# Designing a minibinder against a DUF4258 protein

The target is a bacterial DUF4258 domain-containing protein, or possibly one domain of it. Its binding site combines an exposed β-strand with a neighbouring helical surface that carries both hydrophobic and charged side chains.

Target sequence: MRCREVKFSGHALRRMFERRISVDDVLAVVASGEVITEYPEDAPFPSYLILGFVRSLPIHVVVAKDKLSETCLTITAYPPDPAQWNVDFKTRRTP

Starting binder, 64 residues: MSERERKRERIRRILRQLLEAFKKNGADTFYLSKERDGITVSLIFEPKEDEIDEFADIFVDLLQ

Predicted structure:
Amino acid sequence: MRCREVKFSGHALRRMFERRISVDDVLAVVASGEVITEYPEDAPFPSYLILGFVRSLPIHVVVAKDKLSETCLTITAYPPDPAQWNVDFKTRRTP
Amino acid sequence: MSERERKRERIRRILRQLLEAFKKNGADTFYLSKERDGITVSLIFEPKEDEIDEFADIFVDLLQ
């Protein structure tokens, strides 16, 4: 996904710190990852779930993107829990 | 004290000084930005006094 700017809120930074996910990790996933889910109804801008791998570990990043400015706001970032995600890290397991 | 710890304490002091200045002027939101590989990275946060240590830890890793 192309981003001219990537924004991080204090809330996002705290959760990333707790999960040992750096700003550089998020930048790498956004730049080179695969969009696996889109949320076009999200406001004010559509959001995207992106899968990437950093140091061979899967990372999910959710961004909201203003397509006009190419500004990407980091909503959340986390390692997908293998108990909740199939082995491809793209589809959720069902109970 | 390690070099990382000295950097962390310097950042902590800067954040506290900014918080005091922001309170004096009625402001509450910090905007920090840096360019990385042609991309603007922007941090937007409103730290409380009891959160300064946490943000110092976060920012020491962001800078190195």
């Amino acid at each position: 996904m192309r981003c001219r700017e990537v924004k991080f809120s204090g809330h996002a930074l705290r959760r990333m710190f707790e999960r040992r996910i750096s700003v550089d990790d998020v930048l790498a996933v956004v730049a080179s990852g695969e969009v696996i889910t889109e949320y076009p109804e999200d406001a004010p801008f559509p959001s995207y779930l992106i899968l990437g791998f950093v140091r061979s570990l899967p990372i999910h990043v959710v961004v909201a993107k203003d397509k006009l400015s190419e500004t990407c706001l980091t909503i959340t970032a986390y390692p997908p829990d293998p108990a909740q995600w199939n082995v491809d890290f793209k589809t959720r397991r069902t109970p | 004290m390690s070099e990382r710890e000295r950097k962390r304490e310097r950042i902590r002091r800067i954040l506290r000084q900014l918080l005091e200045a922001f309170k004096k002027n009625g402001a509450d939101t910090f905007y920090l930005s840096k360019e990385r590989d042609g991309i603007t990275v922007s941090l937007i946060f409103e730290p409380k006094e009891d959160e300064i240590d946490e943000f110092a830890d976060i920012f020491v890793d962001l800078l190195q």

All structures and outcomes described here are computed predictions, and none has been measured in an experiment.

In the starting complex, the binder's second strand pairs with the target backbone from Arg4 to Gly10. The binder's second helix lies against target Leu13, Arg14, Phe17 and Val23, while binder Arg36 forms a salt bridge with target Asp24. Every replacement is made in the binder, and each design is built on and compared with the current lead, meaning the best design so far.

## The paired strand

The first design puts valine in place of Ser42 and arginine in place of Phe59, and it ranks far lower than the start. Ser42 hydrogen-bonds to target Glu5, which valine's side chain cannot do, while Phe59, on the second helix, only grazes target Leu13. Either the missing hydroxyl or the new charge could be responsible, but no reliable complex is predicted and the effects cannot be separated.

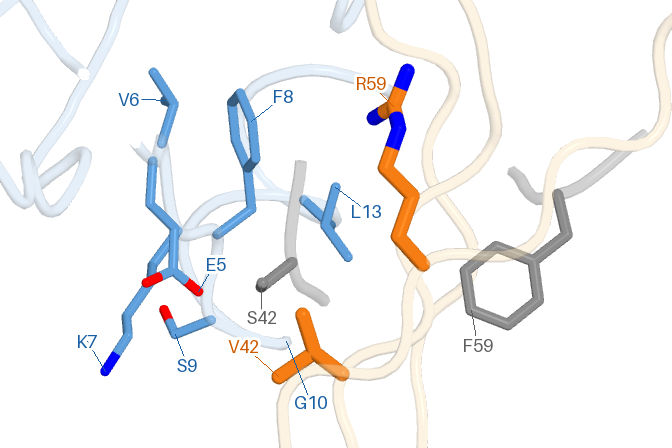
Valine in place of Ser42 and arginine in place of Phe59, overlaid on the earlier pose near target Glu5 and Leu13, with old side chains gray, new ones orange and target residues blue. These views use one predicted model apiece and draw its polar contacts as dashes; the text goes by what most predictions agree on, which may be fewer bonds.

Proline in place of Thr40 also ranks far lower. Thr40 makes backbone hydrogen bonds with target Arg4 and Val6 and rests against target Glu5. The proline design has no dependable pose, plausibly because this residue lacks an amide hydrogen and fits poorly into a paired strand.

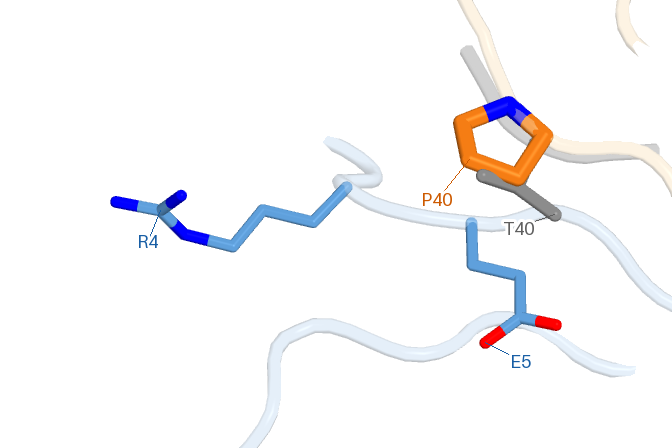
Proline in place of Thr40, beside target Arg4 and Glu5.

With arginine in place of Leu43, the design ranks far lower. Leucine nestles against target Phe8 and Leu13, so the replacement probably pushes a charge into a hydrophobic patch. The prediction leaves the new binding arrangement uncertain.

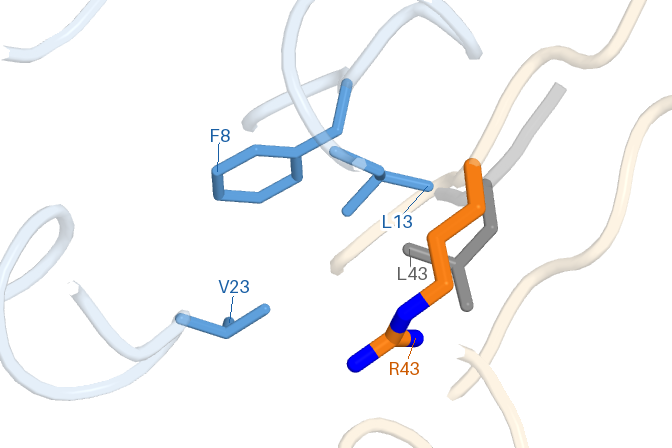
Arginine in place of Leu43, with target Phe8, Leu13 and Val23.

Threonine in place of Ser42 ranks higher and becomes the current lead. It preserves the hydrogen bond to target Glu5, the backbone pairing with target Val6 and Phe8, and the packing against target Lys7. Elsewhere, binder Arg36 gains contact with target Leu27. Threonine keeps a hydroxyl while adding a β-branch, which likely steadies the strand.

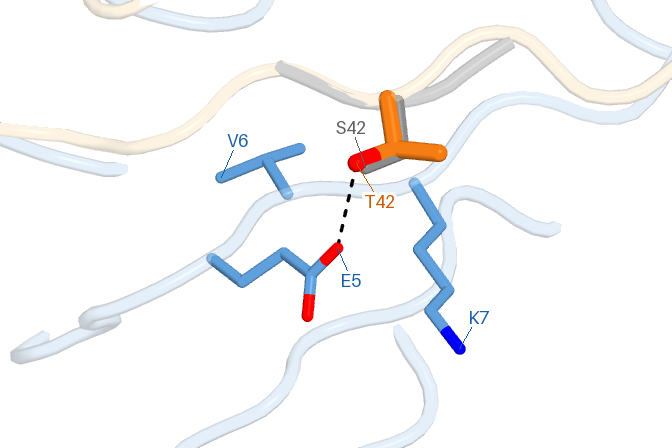
Threonine in place of Ser42, with target Glu5, Val6 and Lys7.

## The hydrophobic patch and its borders

Arginine in place of Leu62 ranks far lower than the current lead. This leucine, near the end of the second helix, only brushes target Val23, yet the arginine design cannot be placed reliably on the target. A long, charged side chain may be unwelcome beside that nonpolar surface, or may disturb the binder's own fold.

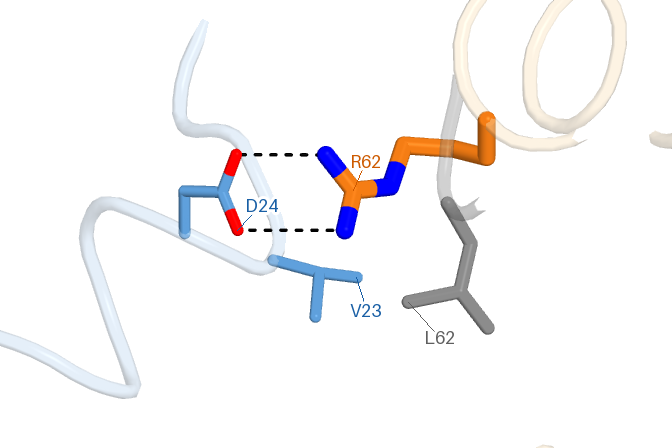
Arginine in place of Leu62, near target Val23 and Asp24.

A design with arginine in place of Ile39 ranks lower. Isoleucine lies against target Glu5, whereas arginine reaches target Leu27, touching it and hydrogen-bonding to its backbone. Binder Ile58 gains contact with target Phe17, but binder Glu51 loses its packing against target Arg14. A new hydrogen bond does not guarantee a better interface overall.

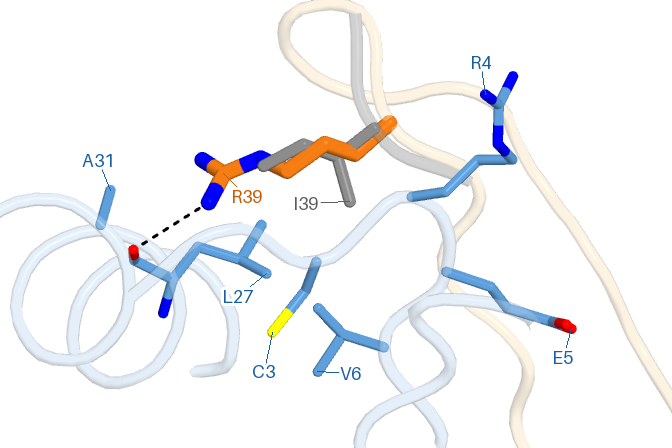
Arginine in place of Ile39, with target Cys3 through Val6, Leu27 and Ala31.

Methionine in place of Leu43, together with serine in place of Glu51, ranks about level with the current lead and is not kept. Methionine retains contact with target Leu13 but not Phe8, and serine gives up the salt bridge and packing with target Arg14. New contacts, from binder Ile44 to target Phe8 and binder Asp50 to target Gly10, may compensate.

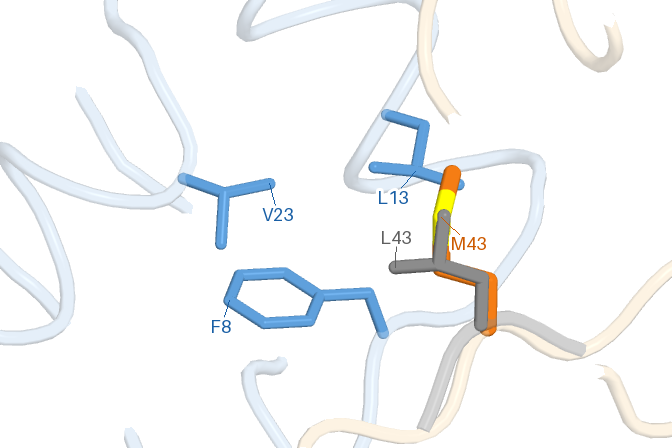
Methionine in place of Leu43, with target Phe8, Leu13 and Val23.

Phenylalanine in place of Thr40 ranks far lower. Threonine's pairing with target Arg4 and Val6 gives way to a complex too uncertain to interpret. Unlike proline, phenylalanine has an amide hydrogen, so the two results together suggest that the small, polar, β-branched side chain matters as well as the backbone.

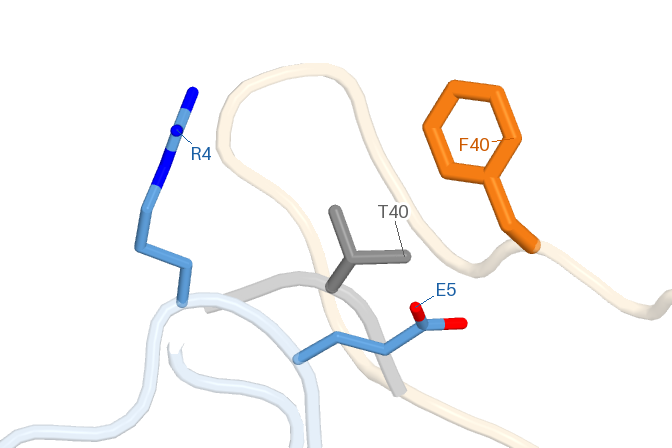
Phenylalanine in place of Thr40, overlaid on the earlier pose beside target Arg4 and Glu5.

## The binder's second helix

With methionine in place of Glu54, the design ranks higher and takes over as the current lead. In the preceding lead, the glutamate rests against target Phe17. Methionine keeps that contact and also lies along target Arg14. A flexible, nonpolar side chain probably suits the aromatic ring and the arginine's hydrocarbon stem better than a carboxylate does.

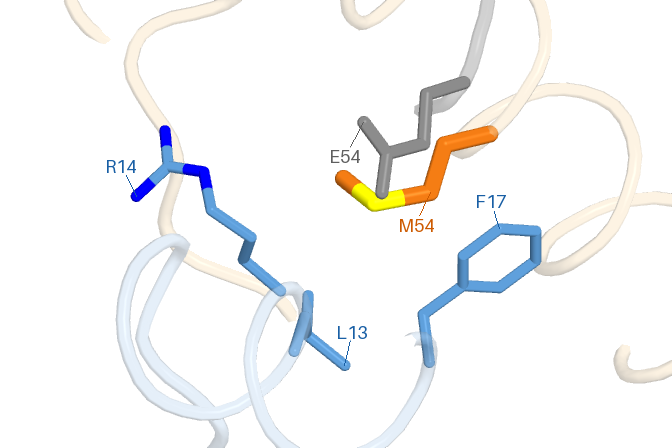
Methionine in place of Glu54, with target Leu13, Arg14 and Phe17.

Valine in place of Tyr31 and valine in place of Leu62 together rank higher, and both are carried forward. Val62 settles against target Val23, which leucine only skimmed, while position 31, on the first strand, has no lasting target contact before or after. Contacts from binder Ile39 to target Glu5 and binder Met54 to target Arg14 fade. The gain could reflect a snugger fit at position 62, a change within the binder, or both.

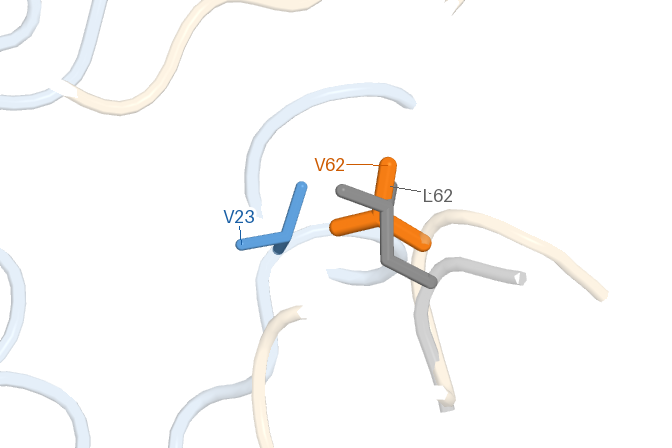
Valine in place of Leu62, beside target Val23.

## The strand's ends and their surroundings

Methionine in place of Asp37, combined with proline in place of Thr40, ranks far lower. Met37 reaches target Asp24 and Leu27 from a loop position that had no stable contact. Pro40 keeps the backbone bond to target Val6 but loses the one to target Arg4. Despite some added packing elsewhere, binder Thr42 loses its hydrogen bond to target Glu5, and binder Glu46 and Phe55 lose interactions with target Arg14.

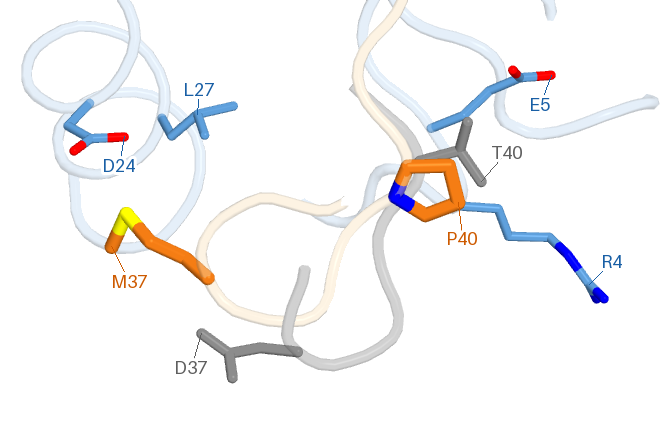
Proline in place of Thr40 and methionine in place of Asp37, with target Arg4, Glu5, Asp24 and Leu27.

Made alone on the current lead, proline in place of Thr40 again ranks far lower. The backbone bond to target Arg4 disappears, as does the bond from binder Thr42 to target Glu5. Proline is therefore enough to produce a large drop, apparently by loosening this end of the strand pairing.

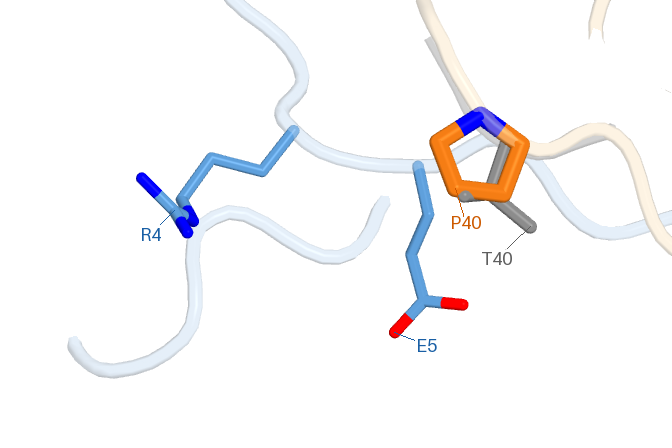
Proline in place of Thr40, next to target Arg4 and Glu5.

Valine in place of Ile39, with leucine in place of Phe59, leaves the ranking essentially unchanged, so the current lead stays. Val39 packs against target Glu5, where isoleucine makes only glancing contact. Neither residue at position 59 engages the target consistently. These modest hydrophobic swaps seem to be tolerated, at least together.

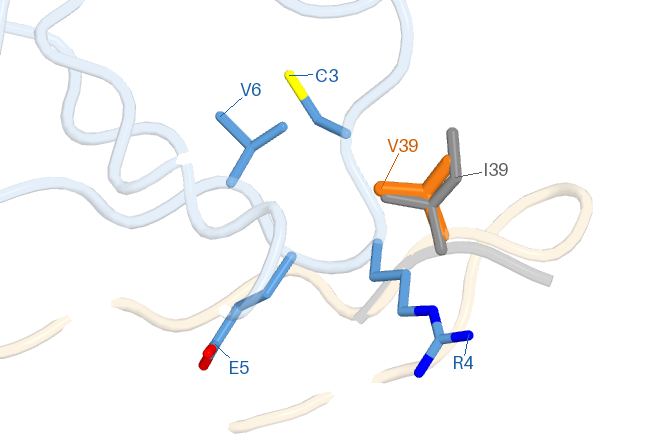
Valine in place of Ile39, with target Cys3, Arg4, Glu5 and Val6.

A design carrying valine in place of Leu19 and proline in place of Thr40 ranks far lower. Position 19, on the first helix, makes no persistent target contact with either side chain. The hydrogen bonds to target Arg4 and Glu5 are lost again, and binder Phe55 no longer packs against target Gly10 or Arg14. Since proline alone causes a large drop, little can be concluded about Val19.

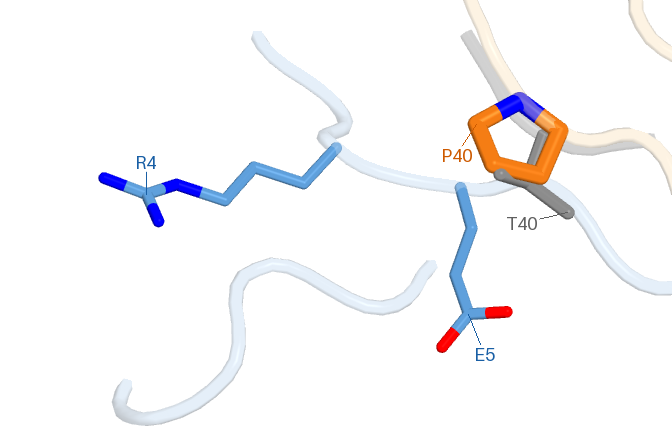
Proline in place of Thr40, shown with target Arg4 and Glu5.

Isoleucine in place of Phe45, plus valine in place of Glu51, ranks far lower. Phe45's faint contact with target Gly10 goes, and Val51 scarcely reaches target Arg14, where glutamate packed and formed a salt bridge. Binder Glu46 and Phe55 also lose interactions with that arginine, although binder Met54 regains one. The earlier design with Ser51 lost the salt bridge without falling, so that loss may not be the whole explanation, and the change at position 45 could contribute.

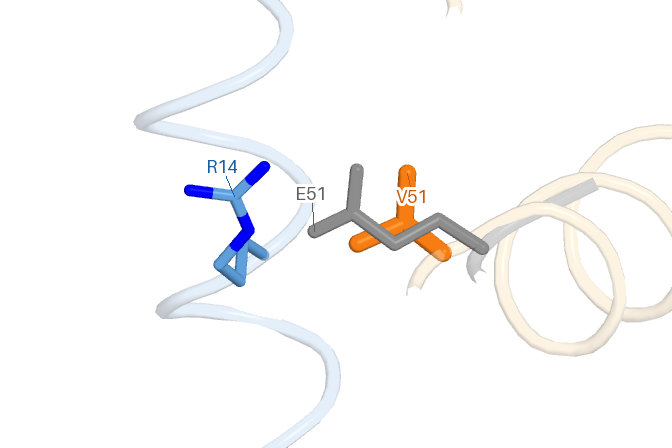
Valine in place of Glu51, beside target Arg14.

Methionine in place of Asp37, on its own, ranks lower. Neither side chain holds a steady contact with the target here, so the contacts do not explain the result.

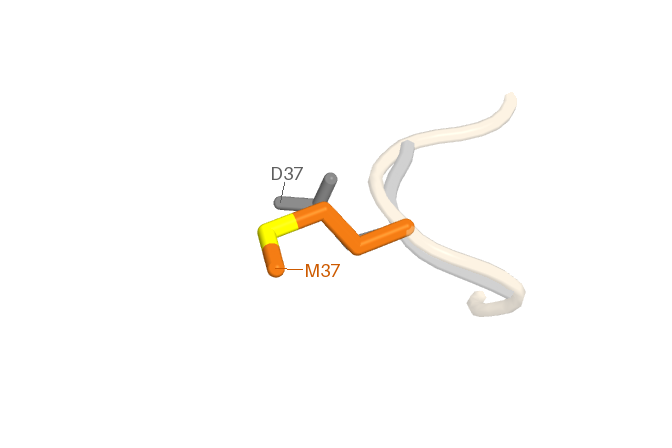
Methionine in place of Asp37, with no target residue near enough to draw.

## The whole interface

The best design overall carries valine in place of Tyr31, threonine in place of Ser42, methionine in place of Glu54 and valine in place of Leu62. It ranks far higher than the start, and its interface is predicted with confidence.

Final binder sequence: MSERERKRERIRRILRQLLEAFKKNGADTFVLSKERDGITVTLIFEPKEDEIDMFADIFVDVLQ

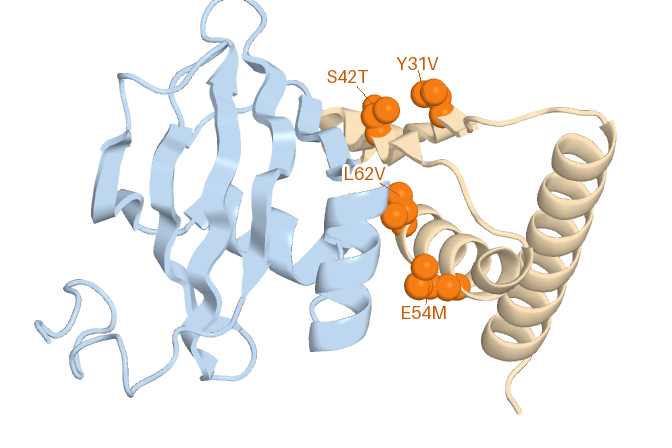
The final complex, with the target pale blue, the binder pale orange and the side chains that differ from the start as orange spheres.

The predictions favor a binder whose residues 40 to 44 form a regular strand paired with the target backbone from Arg4 to Gly10. Threonine is preferred at position 40 and at position 42, where it hydrogen-bonds to target Glu5. Hydrophobic side chains at binder positions 41 and 43 cover target Phe8, Leu13 and Leu27.

On the binder's second helix, the favored surface is mostly nonpolar: Met54 against target Phe17, Phe55 and Ile58 around target Leu13, and Val62 against target Val23. Salt bridges from binder Arg36 to target Asp24 and binder Glu51 to target Arg14 complete the modelled interface, though one design holds its rank without the latter.

The predictions most clearly disfavor proline or phenylalanine at binder position 40 and arginine at positions 43 and 62. Arginine at 39, methionine at 37, and the combinations of Val42 with Arg59 and Ile45 with Val51 are also expected to be poor choices.